# A nanobody interface with the UrcA family protein of Novosphingobium

## The starting interface

The target is a UrcA family protein from Novosphingobium sp. 17-62-19, possibly a single domain of it, and the binder is a nanobody (VHH). All structures and outcomes here are computed rather than measured, so they may be mistaken.

Target sequence: MKFAAALTVAALHLHANAGAREQPATDAEREQAGDTYIGCQIEKARRLDDGLSDAMTIGRAIAASCRTEMENLARVLAKGEKRDRVRLLVIDRLASHAAQDASVVVLLERKRRTDPGMRQ

Starting nanobody: EVQLVESGGGLVQPGGSLRLSCAASDYPLEIYSVGWYRQAPGKGREFVAAISTGGSTKYADSVKGRFTISRDNSKNTVYLQMNSLRAEDTAVYYCAASLGSLSRFLYWGQGTQVTVSS

Co-folded model of the target and the binder:
């Protein structure tokens, strides 16, 4: 777990540094990358939640399954950002909280399934 | 986990002003789109204002020209400046955050009460 998370962070730092010389992403590009990552989390929550495992266990599996989408979001957020500390903060937050963020998605999807009034 | 805390609500006269704050500790709001929503008693939750990670803003028609959303990433805080308040602005105000658009999966605060009354 921590070893895999450390490798992910190092890969993200390399991508972020390459992107620092580019034009900043547009709001639409940032939102699309974020929506794609969230969409992966929701899809995997729906497929992986057996109703028996705790949400963090499923969240860790989702984080592994959605790593590509998370890395793309990190790259998009870092695009054109010249401040090293801001780039690293973004990468560290996304990578270090990926499983926890996914576990929240699991819990919200469980609530949506059991409460029809919360459906769109 | 991710927690958003609203503050700055209160009782104010019509025509008055309030500034709401949305803060997160140990949580970099700068990577999220942030929105303000409100819910009056007996009504559904409605959109008020939003600010993107890039600083672009949107407002509901009912508040445009009176409310201003802003963010200060150095303070990890989003503000809603509410001017020319009216009785119909009375509601619980919630901030919300999403890694994507505000139409997709949101983290919510617990809300702060705004009451506009003579």
């Amino acid at each position: 777990m921590k070893f895999a998370a450390a490798l992910t962070v190092a890969a993200l730092h390399l991508h972020a540094n390459a992107g620092a010389r580019e034009q900043p992403a547009t709001d639409a590009e940032r939102e699309q990358a974020g929506d794609t990552y969230i969409g992966c989390q929701i899809e995997k929550a729906r497929r992986l939640d057996d109703g028996l495992s705790d949400a963090m266990t499923i969240g860790r599996a989702i984080a592994a399954s959605c790593r590509t989408e998370m890395e793309n979001l990190a790259r998009v957020l870092a695009k054109g950002e010249k401040r090293d500390r801001v780039r690293l903060l973004v990468i560290d937050r996304l990578a270090s909280h990926a499983a926890q963020d996914a576990s929240v998605v699991v819990l919200l999807e469980r609530k949506r399934r059991t409460d029809p009034g919360m459906r769109q | 986990e991710v927690q958003l805390v609203e503050s700055g609500g209160g009782l104010v006269q019509p025509g008055g002003s309030l500034r709401l704050s949305c803060a997160a500790s140990d949580y970099p709001l700068e990577i999220y789109s942030v929105g303000w929503y409100r819910q009056a008693p007996g009504k559904g939750r409605e959109f008020v204002a939003a600010i993107s990670t890039g600083g672009s803003t949107k407002y509901a028609d009912s508040v445009k020209g009176r409310f201003t959303i802003s963010r200060d990433n150095s303070k990890n805080t989003v503000y809603l400046q509410m001017n020319s308040l009216r009785a119909e602005d009375t509601a619980v105000y919630y901030c919300a955050a999403s890694l994507g658009s505000l139409s997709r999966f949101l983290y919510w605060g617990q809300g702060t009460q705004v009451t506009v009354s003579s």

Numbering is sequential along each chain, with no antibody scheme applied. All mutations are in the binder.

The starting design sets its three loops against a helical surface. In CDR1, Y27, P28 and Y32 gather around target R93, while I31 rests on target V90. In CDR2, S52, S56 and the backbone of G54 hydrogen-bond to target D27.

CDR3 places L99 against target Y37, L73 and L94, and F105 against target I38, V104, V105 and L108. Its S101 and R104 hydrogen-bond to target D35, and its Y107 to target D101. Each variant is made from, and compared with, the working design, meaning the best one so far.

## The loops facing target D27, D35 and R93

The variant E30D/S56D/S101R/F105Y comes out behind the starting design in the prediction. Binder D30 gains a salt bridge to target R93, and R101 gains one to target D35. However, D56 replaces a hydrogen bond to target D27 with a close approach of two negative charges, and Y105 only grazes target L108. The nanobody shifts, and CDR1 loses packing against target L89, V90 and R93. Repulsion plausibly contributes, though no mutation is isolated.

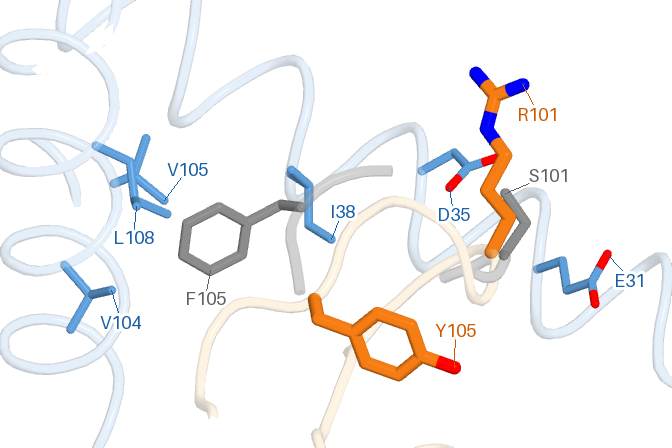
S101R and F105Y beside target E31, D35, I38, V104, V105 and L108, with old side chains in gray, new ones in orange and target residues in blue. In every panel, a dashed line is a polar contact in that particular model; the text goes by what most predictions agree on, which may be fewer bonds.

S101R/Y107W is strongly disfavored by the calculation. It replaces the serine that hydrogen-bonds to target D35 and the tyrosine that hydrogen-bonds to target D101. The variant cannot be placed reliably, so its new contacts are unknown. The larger side chains may fit these polar sites poorly, and the starting design stays.

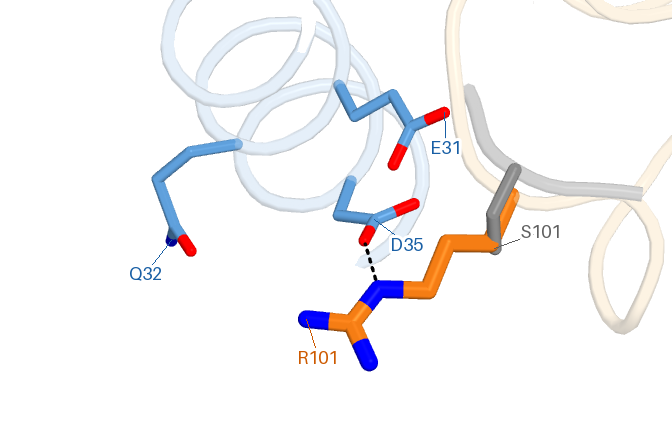
S101R with target E31, Q32 and D35.

I31F/S52T/G54S/F105V is expected to be a much stronger binder and becomes the working design. Where I31 meets only target V90, F31 spreads across target L77, V90, R93 and L94, a largely nonpolar patch suited to an aromatic ring. Binder T52 keeps the hydrogen bond to target D27 and adds packing, while S54 bonds to that same aspartate and leans on target R30.

Binder V105 gives up most of the phenylalanine's contacts, and P28 and L99 lose target L89 and L94, respectively. Elsewhere, the binder's D26 backbone bonds to target H97, Y32 bonds to target D101, and L106 reaches target I38. Better filling around F31 is an attractive explanation, but the credit belongs to the four mutations together.

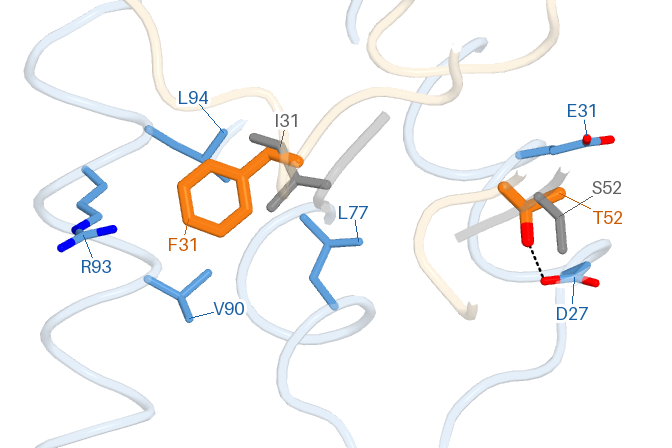
I31F and S52T with target D27, E31, L77, V90, R93 and L94.

R104H comes out about level in the prediction and is not kept. The arginine hydrogen-bonds to the backbone of target D35 and lies against target D35 and I38. Histidine still offers a hydrogen bond to the first and packing against the second, suggesting that a full positive charge matters little here.

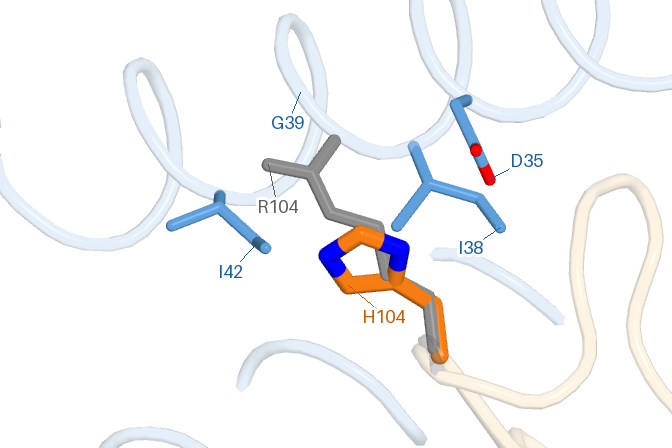
R104H with target D35, I38, G39 and I42.

## CDR1 and the central part of CDR3

F31L/L99W underperforms badly in silico. Binder L31 only brushes target L77, V86 and V90. W99 keeps the leucine's contact with target L73 but leaves target Y37 and D101 for target L77, R93 and L94, which F31 previously covered. CDR1 loses its hydrogen bonds to target H97 and D101, although binder E30 gains a salt bridge to target R83. The tryptophan seems unable to stand in for the missing ring.

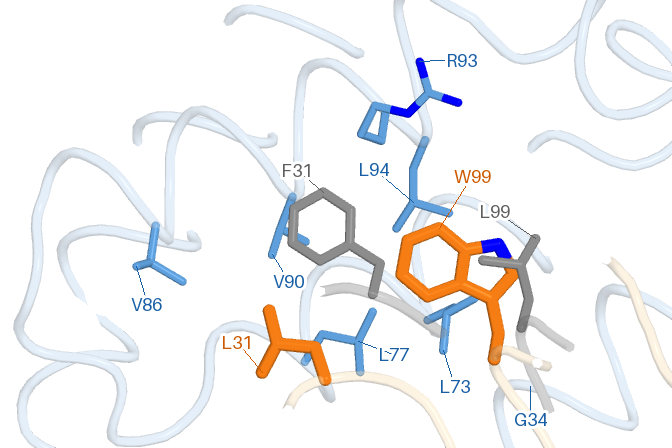
L99W and F31L among target G34, L73, L77, V86, V90, R93 and L94.

S101M, on its own, is expected to be a far weaker binder. Methionine keeps the backbone hydrogen bond to target D35 and lies against target E31 and D35, but the serine's side-chain bond disappears. Binder R104 also loses packing against target D35, and L106 against target I38. A long nonpolar side chain appears ill suited to this acidic spot.

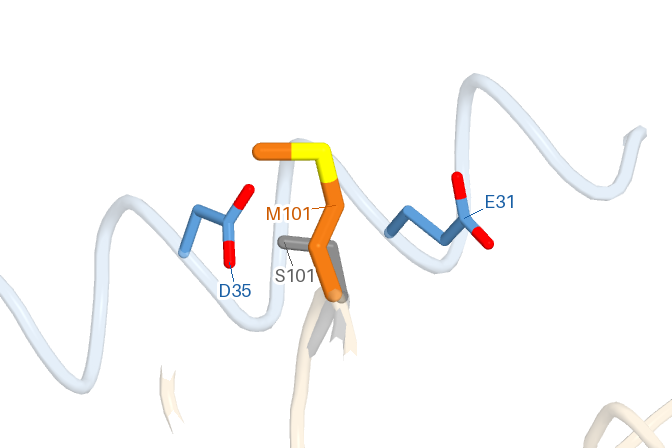
S101M beside target E31 and D35.

The calculation favors S33N, which joins the working design. Neither serine nor asparagine at this CDR1 position has a lasting contact with the target. Binder S101 loses its side-chain hydrogen bond to target D35, and R104 loses packing against that residue. The contacts do not explain the gain, though an effect on loop shape is possible.

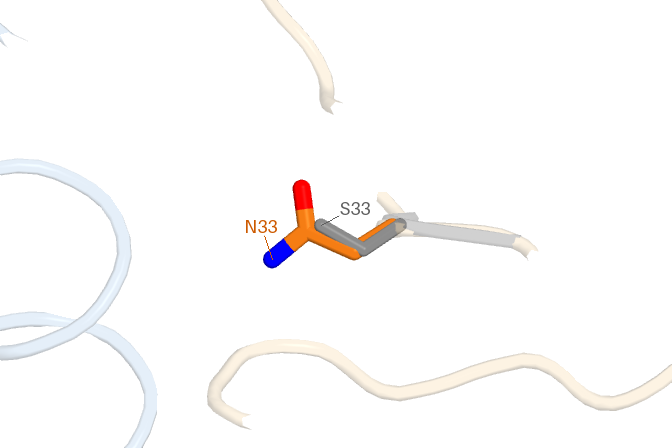
S33N, with no target residue near enough to be drawn.

S101L falls far behind the updated working design in the prediction. Leucine retains the contact with target E31 and the backbone bond to target D35, and adds packing against the latter. Since serine now has no side-chain bond there to lose, the likelier problem, shared with methionine, is nonpolar bulk beside two carboxylates that prefer water or polar partners.

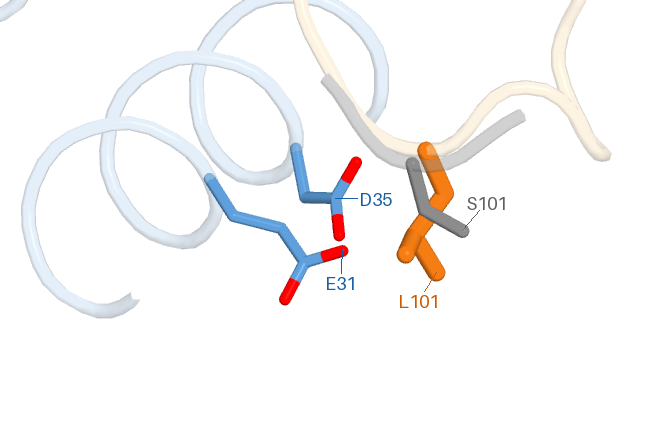
S101L beside target E31 and D35.

Y32Q/L99D is heavily disfavored by the calculation. Binder Y32 hydrogen-bonds to target D101, and L99 now sits against target Y37, I38 and L73, whereas neither replacement holds a steady contact. The nanobody shifts, with F31 losing target R93 and L94 and framework V2 losing target Q100. Glutamine may lack the reach, and aspartate is probably costly to bury among hydrophobic residues.

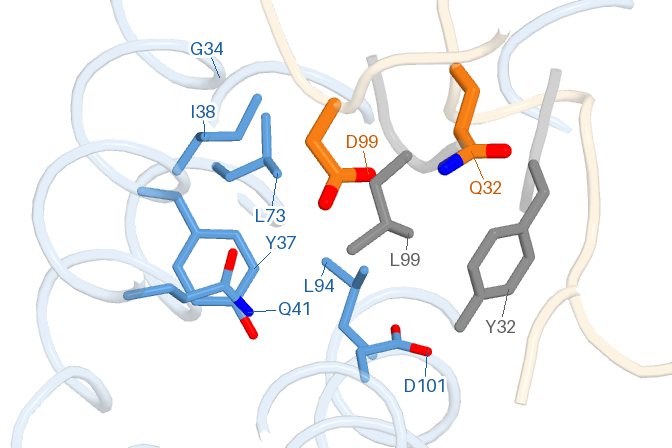
L99D and Y32Q with target Y37, I38, Q41, L73, L94 and D101.

With F31L/L106R, the nanobody is expected to be a much weaker binder. L31 keeps target R93 and L94 but loses target L77 and V90. Binder R106 settles against target I38, whereas leucine lightly touches target V104, V105 and L108. Both variants containing F31L cover this patch less fully from position 31, which argues for the ring, although each carries another mutation.

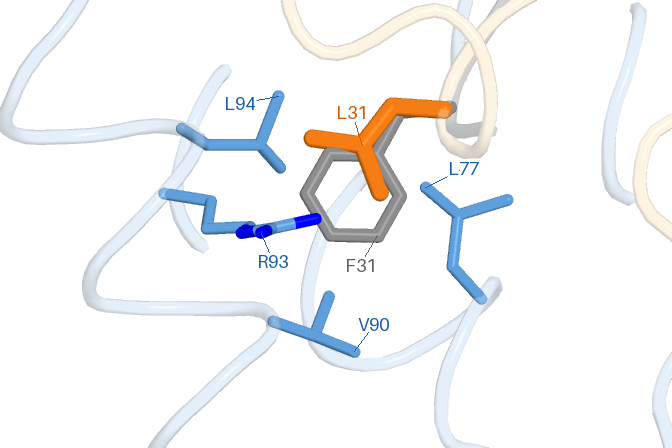
F31L against target L77, V90, R93 and L94.

## CDR3 along target I38 and D101

S98G/Y107N underperforms by a wide margin in silico. In the working design, S98 only grazes target I38, while Y107 hydrogen-bonds to target D101 and rests against target D101 and V104. No dependable placement emerges for the variant. Asparagine may be too short to replace the tyrosine, and glycine may loosen the loop.

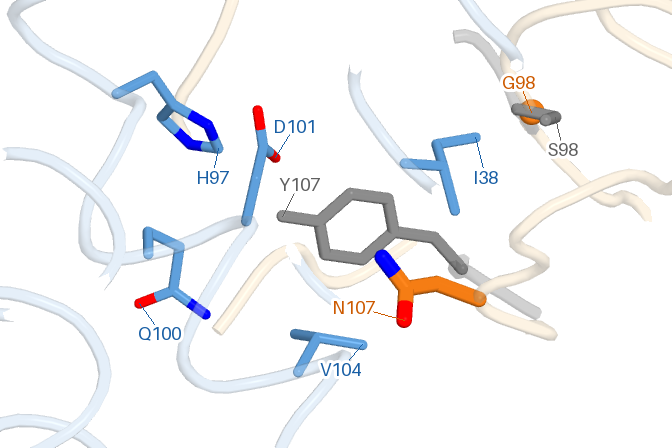
Y107N and S98G, laid onto the earlier design's pose, with target I38, H97, Q100, D101 and V104.

The prediction puts G100R/V105A far behind. Binder G100 skims target E31, G34, D35 and I38, and binder V105 has only slight contact with target L108. The variant's position is too uncertain to assign new contacts. Arginine could crowd the place where the loop passes the helix, but its effect cannot be separated from the alanine's.

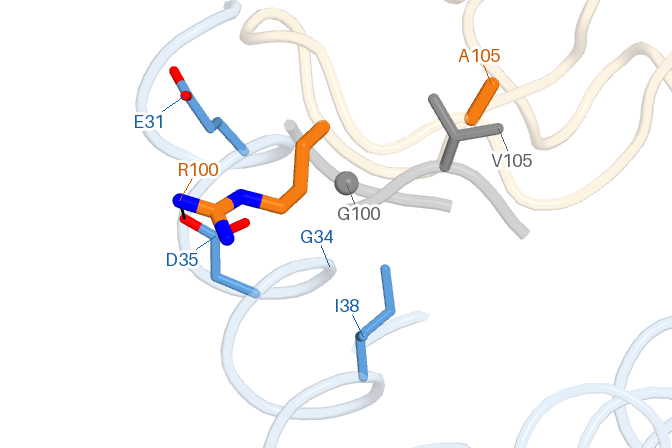
G100R and V105A with target E31, G34, D35 and I38.

P28I/G100H/S101Y/V105L is also strongly disfavored by the calculation. It changes the proline resting on target R93 and the valine near target L108, and puts two rings where glycine and serine face target E31 and D35. Crowding at binder positions 100 and 101 is a reasonable guess, with no trustworthy structure to confirm it.

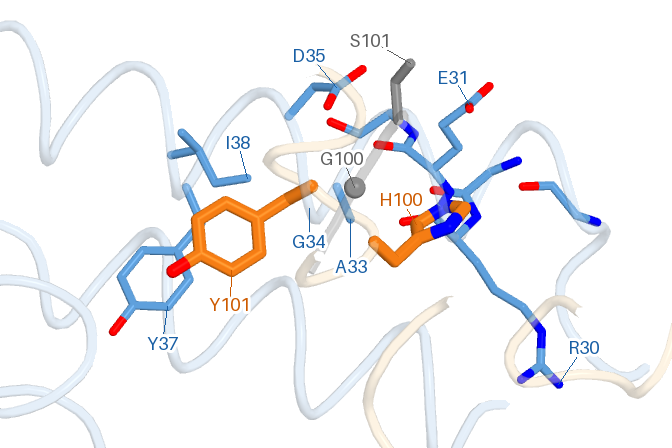
S101Y and G100H, overlaid on the earlier design's pose, with target residues including R30, E31, G34, D35, Y37 and I38.

L106G is expected to give a much weaker binder. The leucine makes only glancing contact with target V104, V105 and L108, and glycine retains just a touch of the last. Over in CDR2, T53 loses packing against target L77, and S54 against target R30. The local loss seems too small for the penalty, so leucine may help hold the shape of CDR3.

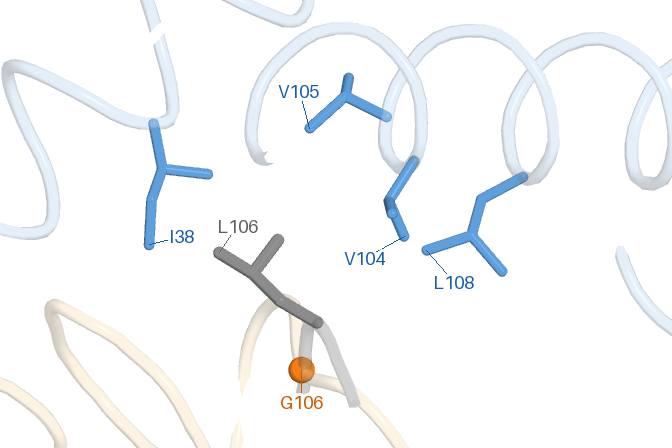
L106G with target I38, V104, V105 and L108.

G100S underperforms in silico. Serine turns the glycine's light contacts with target G34, D35 and I38 into closer packing. Meanwhile, binder V2, T52 and R104 lose packing against target Q100, D27 and I38, respectively. Even a small side chain here appears to disturb how the rest of the nanobody sits.

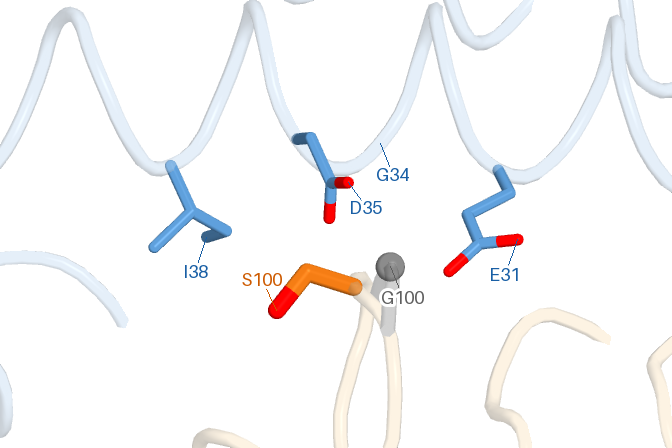
G100S beside target E31, G34, D35 and I38.

L99E/Y107F comes out far behind in the prediction. It puts a charge where leucine meets target Y37, I38 and L73, and removes the tyrosine hydroxyl available to bond with target D101. Either change could be costly, but the variant has no reliable modelled arrangement to tell them apart. The working design is unchanged.

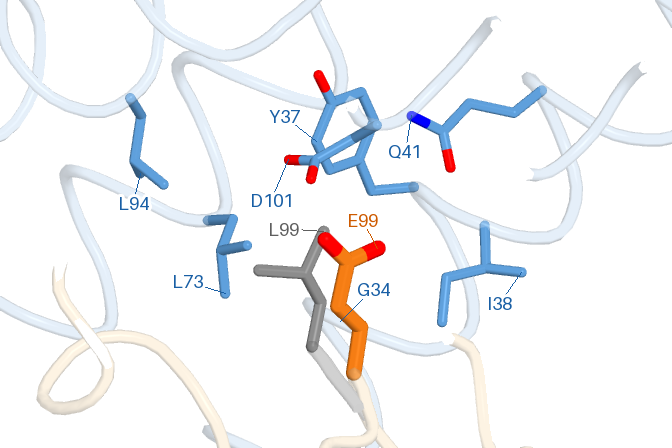
L99E, laid onto the earlier design's pose, with target Y37, I38, Q41, L73, L94 and D101.

## CDR1 beside target H97

Y27I/P28Y outperforms the working design in silico and is kept. Binder I27 maintains the tyrosine's contact with target H97. Y28 rests on target R93 as proline does, and adds a backbone hydrogen bond to target H97. Binder Y32 gains both packing and a hydrogen bond with that histidine, and S101 gains a hydrogen bond to target E31. Replacing proline frees a backbone amide and may let the loop settle closer, though neither mutation is tested alone.

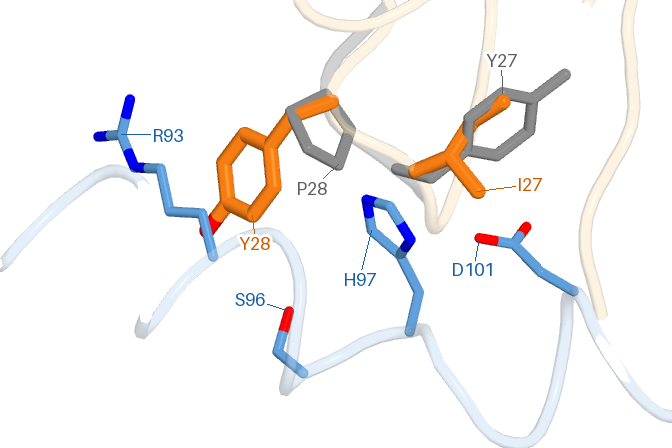
P28Y and Y27I with target R93, S96, H97 and D101.

## The whole interface

The best design overall carries Y27I/P28Y/I31F/S33N/S52T/G54S/F105V and is expected to be a far stronger binder than the starting nanobody. Its interface is predicted with confidence.

Final nanobody: EVQLVESGGGLVQPGGSLRLSCAASDIYLEFYNVGWYRQAPGKGREFVAAITTSGSTKYADSVKGRFTISRDNSKNTVYLQMNSLRAEDTAVYYCAASLGSLSRVLYWGQGTQVTVSS

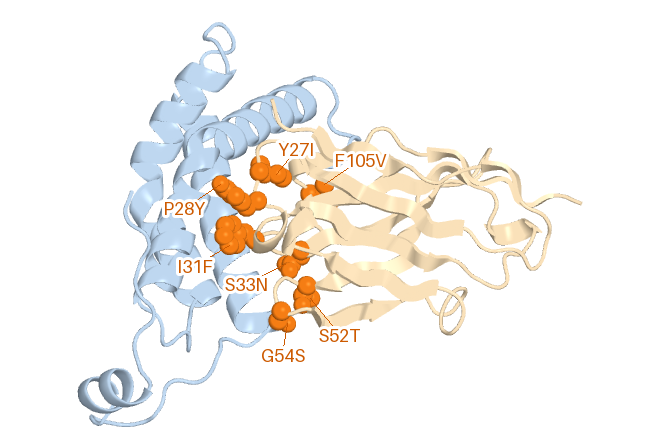
The final complex, with the target in pale blue, the binder in pale orange and side chains that differ from the start as orange spheres.

The predictions favor two hydrophobic anchors: an aromatic ring at binder position 31, over target L77, V90, R93 and L94, and leucine at position 99, against target Y37, I38 and L73. Around them, they favor tyrosines at binder positions 32 and 107 bonding to target D101, a CDR1 that engages target H97, and small hydroxyl-bearing residues at positions 52, 54 and 56 facing target D27. Most of these preferences are inferred from combined mutations.

Single mutations give firmer guidance. In the binder, the calculation prefers glycine to serine at 100, serine to methionine or leucine at 101, leucine to glycine at 106, and asparagine to serine at 33, while 104 accepts arginine or histidine. The predictions argue against bulk beside target E31 and D35 and, less directly, against acidic residues at binder positions 56 and 99. They also favor caution with lightly contacting residues such as binder G100 and L106, which appear to matter more than their contacts suggest.